# Fitting a nanobody to a ParE-like toxin

This site on a ParE-like toxin, from a bacterial type II toxin-antitoxin system, posed a mixed chemical problem. Nonpolar side chains lay beside charged helical residues and a strand offering backbone hydrogen bonds, so a binder had to cover the greasy surface without stranding polar groups away from water.

Target sequence: MTKVTHVTQTPSFKKAVKKLHKNQKSDLDKAVKELIKNPLLGEPKKGDLAFMRVYKFKMIKQLTLLGYCYEDDAVVLELLTFGSHENFYRDAKKLL

Starting nanobody: QVQLQESGGGLVQPGGSLRLSCAASGFTITDAWMYWVRQAPGEGREWVSVIDLDGDEKYYADSVKGRFTIARDNVKNTLYLLMDSLKSDDTAVYYCAAKVYEPGLYTLYDHWGQGTQVTVSS

Co-folded model of the target and the binder:
């Protein structure tokens, strides 16, 4: 059983959440619930960003990227950041 | 305030049946992975069964497969464990537990009930 039992958040993720409206938070809830059920859904990244996976979802009809860490067979899901394509990768590089 | 309250335990003969209930309050049962865990005297806790938040996936420990059934009633916000073909080895305190997803907070919290005693006497 590879199900997640713990979820952690970076300060960057927490800051981004504070900017969201209620309907955006609801779409993020759906995305996070899907990742808790199957943390391998996101595309593993390569190079400098090899530490993370990226899950794409719609936030109020806008394509949004959610970056997270998950090691195979781990019980911890770490939420890193989210945003639009360009904003997301700029912000993810700051986590280095 | 989250609460889990178990009921339905008791004394039963080998081969008998019991139905345990766990009434949940302070959260919606469909936002949680719901568990039954048991602890026999002098032993560690042993997980028994789990139902995922969608209700589509149900899992059982090998020691109880084919004899125990986990179910939930989303209207009553209540988890059940139907125990059939009870054996003396099933004697334990049975706990209801939850890993609750909190909407808007993007995290999981653990909650436990107080337990209900099941005694299978032979």
């Amino acid at each position: 059983m590879t199900k997640v039992t713990h979820v952690t958040q970076t300060p960057s993720f927490k800051k981004a959440v504070k900017k969201l409206h209620k309907n955006q938070k609801s779409d993020l809830d759906k995305a996070v619930k899907e990742l808790i059920k199957n943390p391998l859904l996101g595309e593993p990244k390569k190079g400098d960003l090899a530490f993370m996976r990226v899950y794409k979802f719609k936030m109020i009809k806008q394509l949004t990227l959610l970056g997270y860490c998950y090691e195979d067979d781990a019980v911890v899901l770490e939420l890193l950041t989210f945003g639009s394509h360009e904003n997301f990768y700029r912000d993810a590089k700051k986590l280095l | 305030q989250v609460q889990l309250q178990e009921s339905g335990g008791g004394l039963v003969q080998p081969g008998g049946s019991l139905r345990l209930s766990c009434a949940a309050s302070g959260f919606t049962i469909t936002d949680a992975w719901m568990y039954w865990v048991r602890q026999a005297p002098g032993e560690g806790r042993e997980w028994v069964s789990v139902i995922d938040l969608d209700g589509d996936e149900k899992y059982y420990a090998d020691s109880v497969k084919g004899r125990f059934t986990i179910a939930r009633d989303n209207v009553k916000n209540t988890l059940y464990l139907l125990m059939d073909s009870l054996k003396s080895d099933d004697t334990a305190v049975y706990y209801c537990a939850a890993k609750v997803y909190e909407p808007g907070l993007y995290t999981l919290y653990d909650h436990w009930g107080q337990g209900t005693q099941v005694t299978v006497s032979s």

Numbering runs sequentially along each chain rather than by an antibody scheme. Each mutant was built on and compared with the best design so far, called the template. All structures and effects described here were predicted by computation, and none was measured in an experiment.

1. The first mutant was Asp31→Lys/Asp52→Tyr/Tyr101→Thr/Gly104→Asp. Binder Asp31 had paired with target Lys33, Tyr101 and the Gly104 backbone had hydrogen-bonded to target Asp29, and Asp52 had no lasting partner. The set was predicted to be very harmful. No reliable complex emerged, plausibly because like charges now faced both target residues.

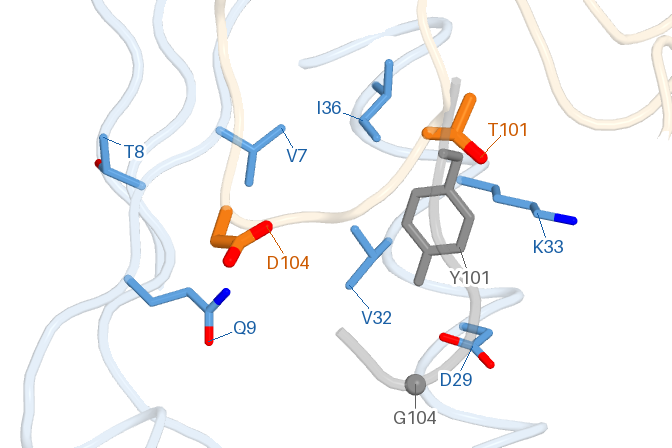
Tyr101→Thr/Gly104→Asp overlaid on the template's pose near target Asp29, Lys33 and Ile36, with old side chains gray, new ones orange and target residues blue. Dashes in these pictures mark polar contacts in a single prediction; only those that persist from model to model count as bonds in the text.

2. Asp54→Leu/Tyr106→Met replaced a salt bridge to target Lys37 and a ring lying against target Phe13, Val17, Leu28, Asp29 and Val32. This mutant was expected to be a weaker binder. Leucine only grazed the target, while methionine kept the nonpolar contacts but lost the hydrogen bonds to target Gln9 and Lys25. Either loss could have mattered.

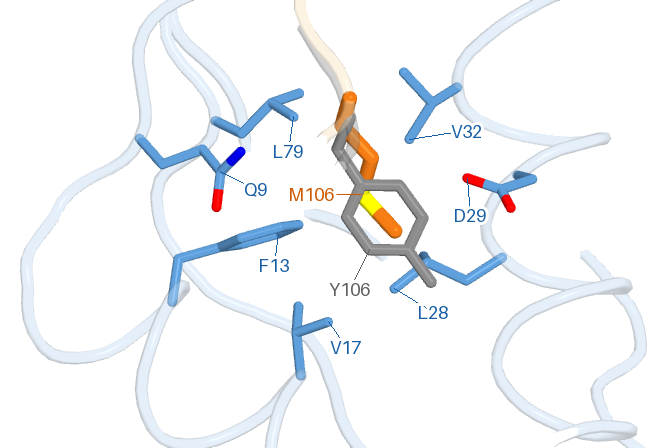
Tyr106→Met among target Phe13, Val17, Leu28 and Val32.

3. Asp52→Asn neutralized a CDR2 residue with no persistent target contact. It was predicted to be harmful. Asparagine found no partner either, but binder Trp33 lost its contact with target Ile36, suggesting an indirect effect.

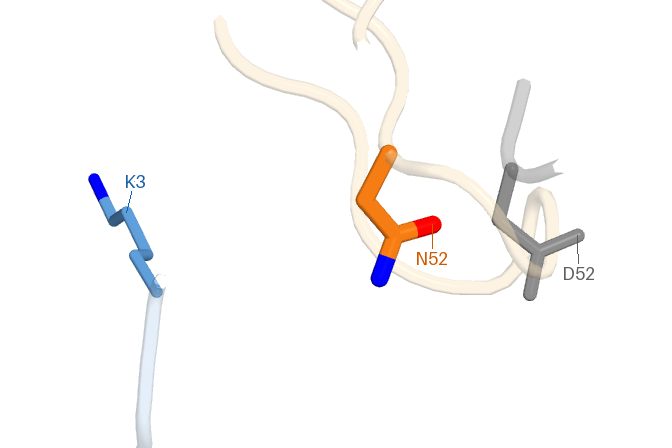
Asp52→Asn with target Lys3.

4. In Val50→Ala/Tyr59→Asn/Gly104→Asn/Tyr106→Arg, the first two positions had made little or no contact, whereas the CDR3 pair had engaged target Asp29 and the nonpolar pocket around Phe13. The changes were expected to reduce affinity greatly. The nanobody had no dependable placement, perhaps because arginine's charge was costly to bury.

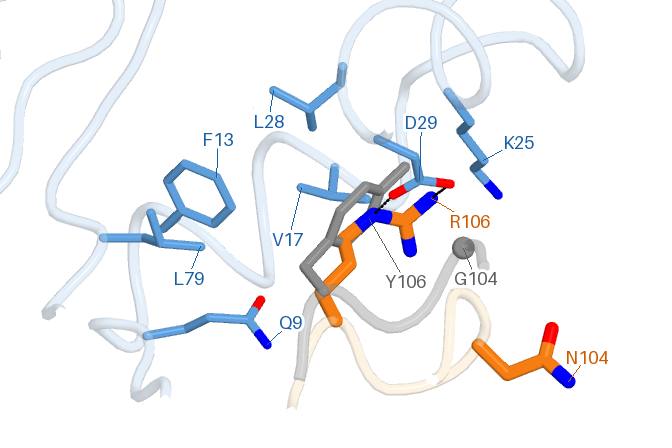
Gly104→Asn/Tyr106→Arg with target Phe13, Leu28 and Asp29.

5. Glu57→Arg/Tyr59→Phe/Gly104→Ser/Tyr106→Gly altered the same CDR3 contacts along with two peripheral CDR2 residues. A much weaker binder was expected. The binding mode was unresolved, and a likely contributor was that glycine had no side chain to fill the pocket.

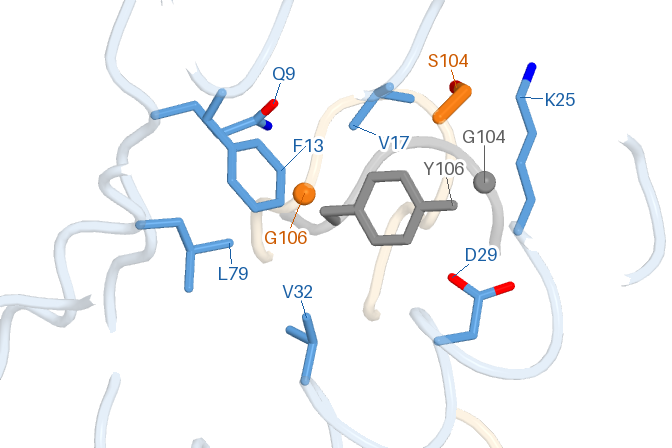
Gly104→Ser/Tyr106→Gly overlaid on the template's pose near target Phe13, Val17 and Asp29.

6. Leu105→Glu/Tyr106→Phe changed two residues whose backbones had bonded to target Gln9; the tyrosine had also bonded to the backbone of target Lys25. The pair was predicted to be helpful and became the template. Glu105 kept its backbone bond, and Phe106 occupied the pocket without hydrogen bonds. A plain ring probably suited these nonpolar surroundings, although this mutant did not separate the two changes.

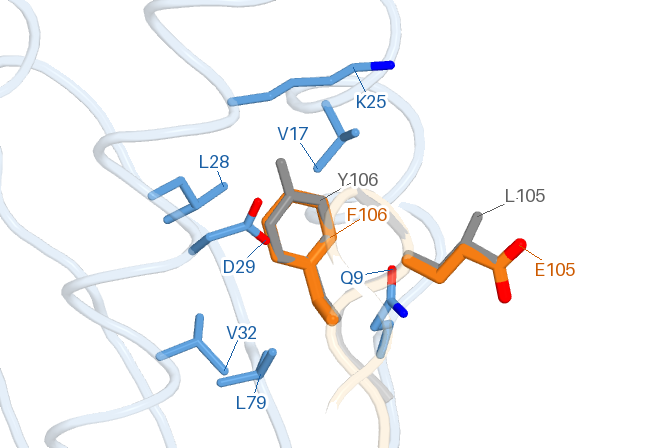
Leu105→Glu/Tyr106→Phe with target Gln9, Val17, Lys25 and Leu28.

7. Next came Trp33→Gln/Phe106→Tyr/Thr107→Glu/Asp110→Tyr. Besides the pocket ring, it replaced a tryptophan resting on target Thr2 and Lys37, a threonine bonded to the target Val7 backbone, and an unengaged aspartate. It was predicted to be strongly harmful. No credible complex formed, and the cause could not be traced to one change.

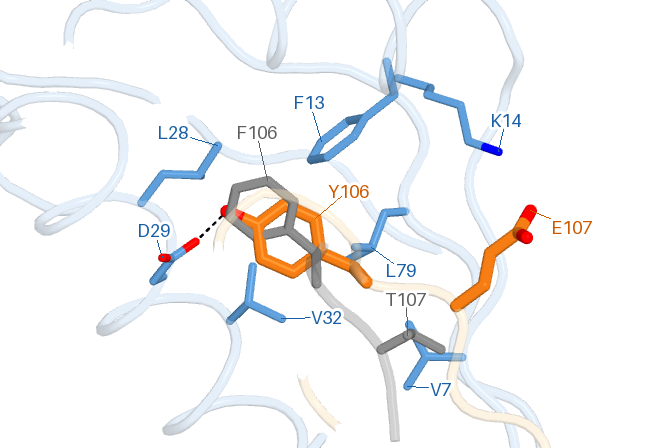
Phe106→Tyr/Thr107→Glu with target Val7, Phe13 and Leu28.

8. Phe106→Asn exchanged only the pocket ring for a small amide. It was expected to reduce affinity sharply. The model no longer settled on a binding mode, implying that the interface depended on nonpolar bulk here.

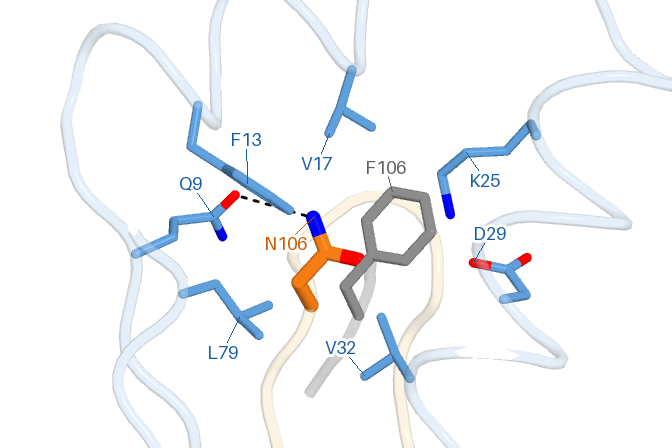
Phe106→Asn with target Phe13, Val17 and Val32.

9. Ile29→Leu/Asp52→Asn involved a CDR1 residue without regular contact and an aspartate that now brushed target Lys37. The mutant was expected to be a weaker binder. Neither new residue engaged the target, and binder Val50 and Leu53 lost their respective contacts with target Met1 and Lys33, again suggesting an indirect cost.

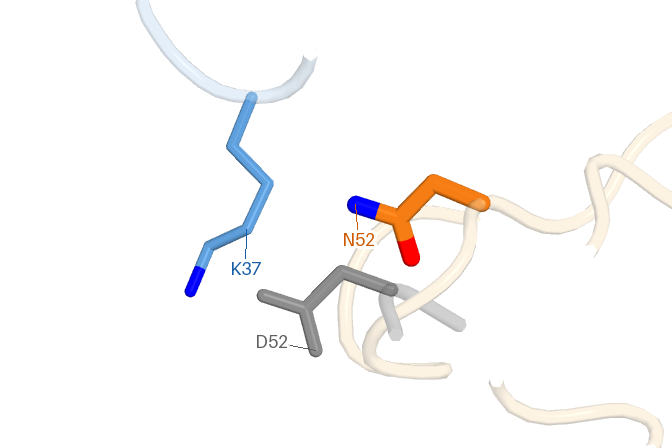
Asp52→Asn with target Lys37.

10. Asp31→Tyr/Glu105→Leu replaced the salt-bridge partner of target Lys33 and restored the original residue beside target Gln9. This was predicted to be very harmful. Tyr31 scarcely reached the lysine, while Leu105 kept the backbone bond. The lost charge pair offered one explanation, but losing the glutamate may also have counted.

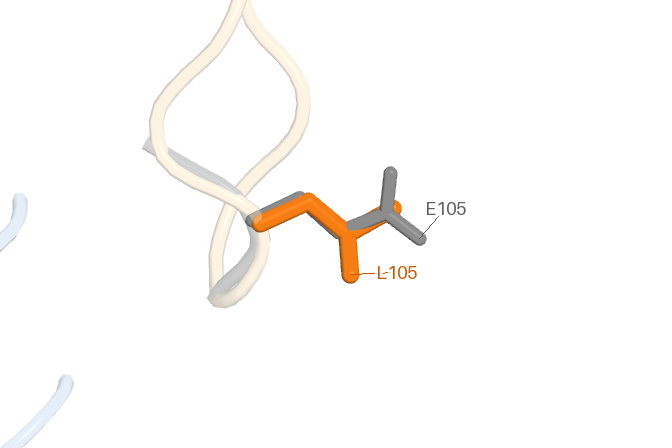
Glu105→Leu, with no target residue near enough to be drawn.

11. In Leu53→Tyr/Tyr101→Phe/Pro103→Tyr/Thr107→Trp, the leucine had leaned on target Lys33, the proline had skimmed target Asp29, and the tyrosine and threonine had bonded to target Asp29 and Val7. The changes were expected to reduce affinity severely. No trustworthy arrangement was found, possibly because two bonding hydroxyls vanished as three bulky rings arrived.

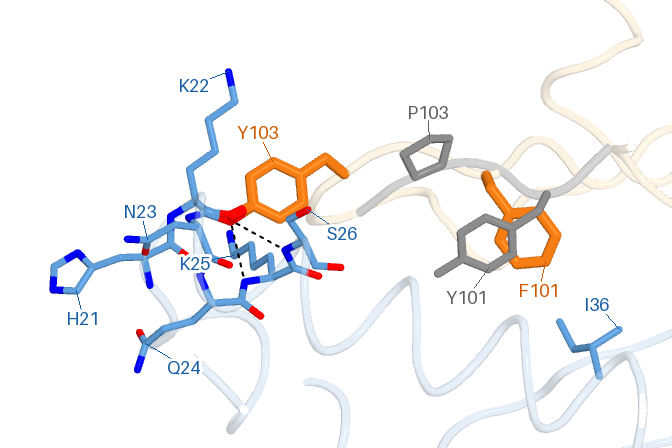
Tyr101→Phe/Pro103→Tyr with target His21, Lys22, Lys25 and Ile36.

12. Phe106→Lys/Thr107→Val altered the pocket residue and its neighbor bonded to target Val7. A far weaker binder was expected. Its position was uncertain; presumably lysine's charge suited the pocket poorly, and valine could not replace threonine's hydroxyl.

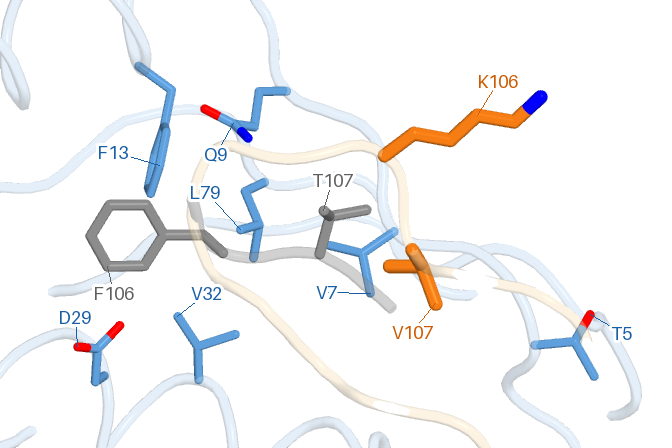
Phe106→Lys/Thr107→Val overlaid on the template's pose near target Val7, Phe13 and Val32.

13. Asp110→Tyr, now alone, changed a CDR3 residue that had lacked a stable partner. It was expected to enhance affinity and was carried forward. Tyr110 lay against target Thr5 and bonded to its backbone, while binder Lys99 lost its packing there. The ring probably improved coverage of the target's N-terminal segment, a benefit not visible among the changes of mutant 7.

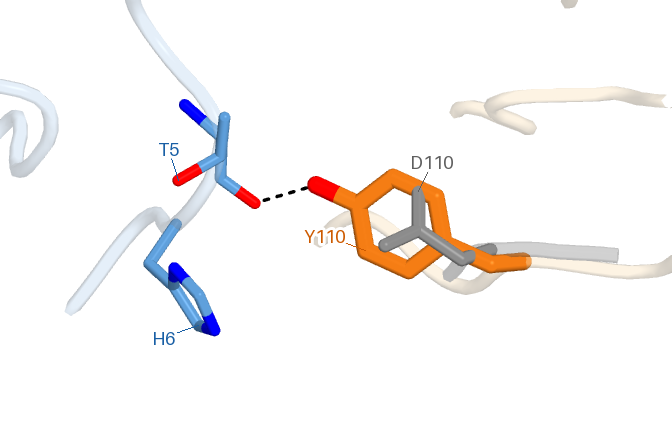
Asp110→Tyr beside target Thr5 and His6.

14. Leu53→Trp/Tyr59→Met/Tyr101→Asp/Gly104→Arg replaced CDR2 residues touching target Lys33, Lys37 and Met1, plus both hydrogen-bond partners of target Asp29. It was predicted to be highly harmful. No well-defined complex remained. Asp101 may have repelled that target aspartate, though the other changes could also have interfered.

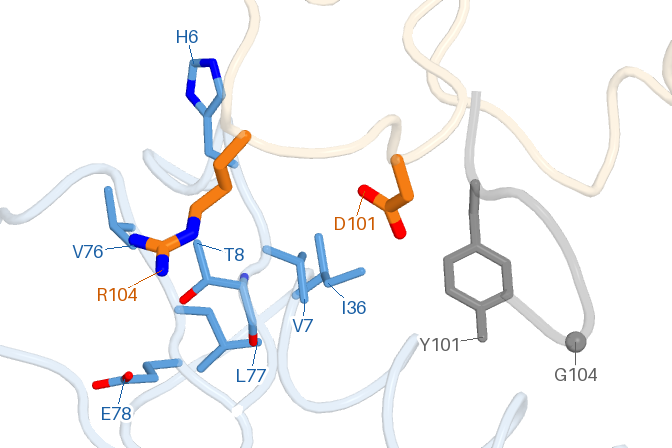
Tyr101→Asp/Gly104→Arg overlaid on the template's pose near target His6, Val7 and Ile36.

15. Phe106→Tyr returned a hydroxyl to the ring in the target's pocket. It was expected to reduce affinity. Tyrosine regained the bond to the target Lys25 backbone, but a backbone bond to target Gln9, present in this template, disappeared. The hydroxyl's bond apparently did not repay the cost of accommodating it, supporting a role for phenylalanine in mutant 6.

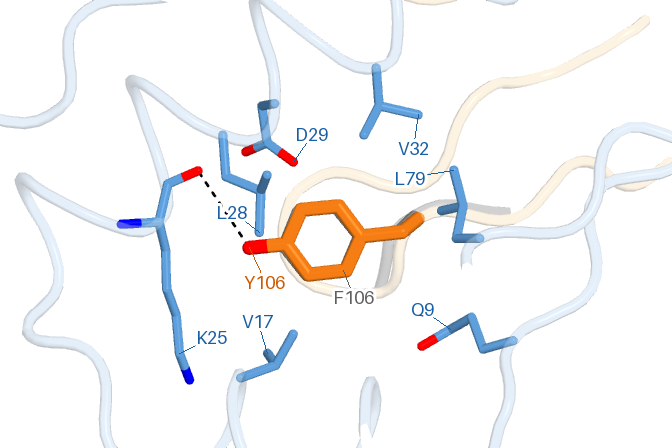
Phe106→Tyr with target Gln9, Val17, Lys25 and Leu28.

16. Before Thr30→Ile/Asp31→Asn/Trp33→Glu/Lys99→Leu, the threonine had been unengaged, the aspartate paired with target Lys33, the tryptophan against target Ile36 and Lys37, and the lysine bonded to the target Val4 backbone. The mutant was expected to be a stronger binder and became the template. Asn31 hydrogen-bonded to target Lys33, Glu33 bonded to the target Thr2 backbone, and Leu99 covered target Thr5. Binder Asp54 and Asp56 gained salt bridges to target Lys33 and Lys37. Together these gains seemingly outweighed hydrogen bonds lost at binder Phe106 and Tyr110.

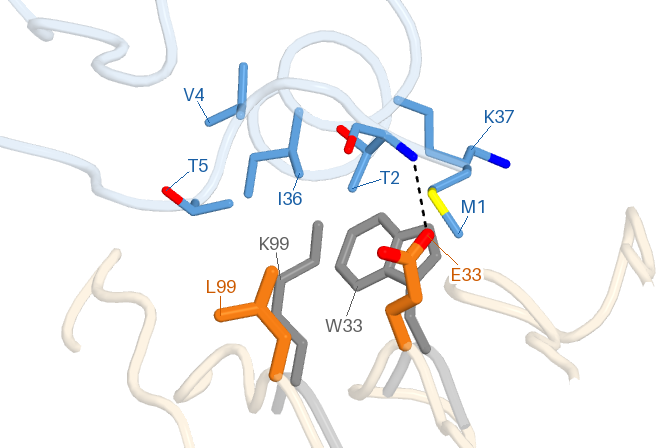
Trp33→Glu/Lys99→Leu with target Thr2, Val4, Thr5 and Lys37.

17. In Ile30→Thr/Asp52→Asn/Leu53→Met/Lys58→Met, only the leucine had made substantial contact, with target Ile36 and Lys37. The set was predicted to be helpful and was kept. None of the new residues held the target, and both recently gained salt bridges disappeared, so the contacts did not explain the result. Asp52→Asn, unfavorable earlier, was either tolerated or outweighed here.

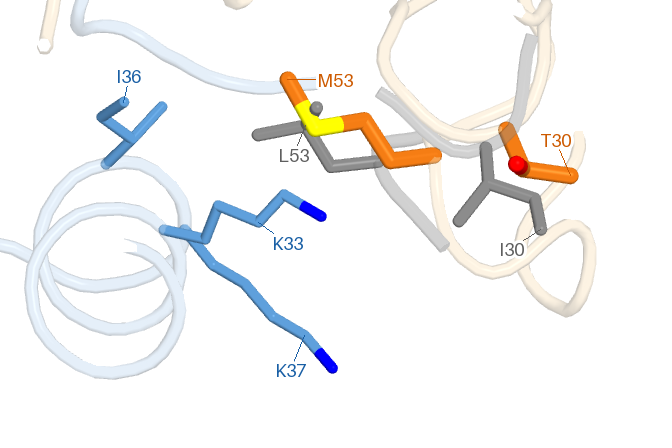
Ile30→Thr/Leu53→Met with target Lys33, Ile36 and Lys37.

18. Tyr101→Asn/Phe106→Tyr changed the ring spanning target Asp29, Val32, Lys33 and Ile36, together with the pocket ring. It was expected to reduce affinity greatly. The nanobody could not be placed with confidence. Since Phe106→Tyr alone had cost less on an earlier template, losing Tyr101 probably added to the damage.

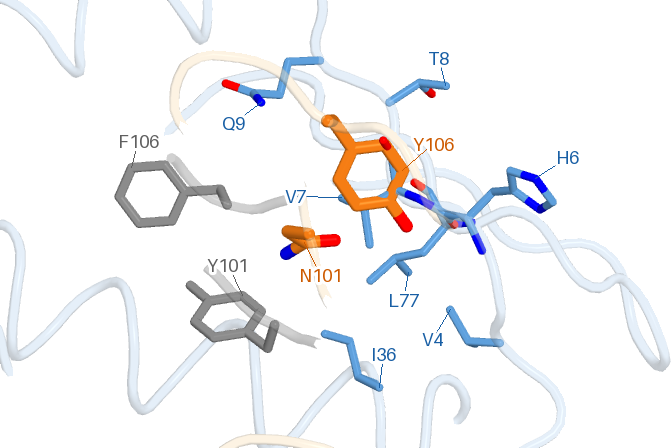
Tyr101→Asn/Phe106→Tyr overlaid on the template's pose near target Val7, Gln9 and Ile36.

The best design overall was mutant 17, which built on mutants 6, 13 and 16. Its interface was modelled with confidence, and it was expected to be a much stronger binder than the starting nanobody. Its net changes were Asp31→Asn/Trp33→Glu/Asp52→Asn/Leu53→Met/Lys58→Met/Lys99→Leu/Leu105→Glu/Tyr106→Phe/Asp110→Tyr.

Final sequence: QVQLQESGGGLVQPGGSLRLSCAASGFTITNAEMYWVRQAPGEGREWVSVINMDGDEMYYADSVKGRFTIARDNVKNTLYLLMDSLKSDDTAVYYCAALVYEPGEFTLYYHWGQGTQVTVSS

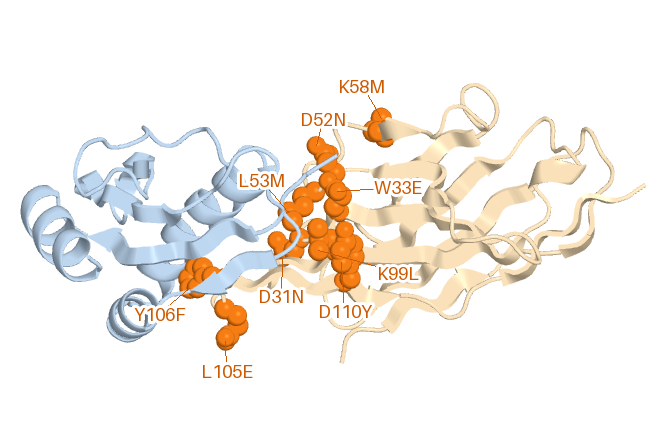
The final complex, with the target pale blue, the binder pale orange and side chains that differ from the start as orange spheres.

The predictions favored an interface carried by CDR3. Binder position 106 did best with phenylalanine against target Phe13, Val17 and Leu28. Position 101 suited tyrosine, which covered the target helix and joined the Gly104 backbone in bonding to target Asp29. Tyrosine at 110 helped on its own, and with binder Leu99 and Leu108 it covered the region around target Thr5. At the rim, the favored design offered polar partners: Asn31 for target Lys33, Glu33 for target Thr2, Asp54 for target Lys37, and the Glu105 backbone for target Gln9. The predictions disfavored small, polar or charged residues at binder position 106. On the less certain evidence of combined changes, they also disfavored replacing binder Tyr101, Gly104 or Thr107, or putting lysine or tyrosine at position 31.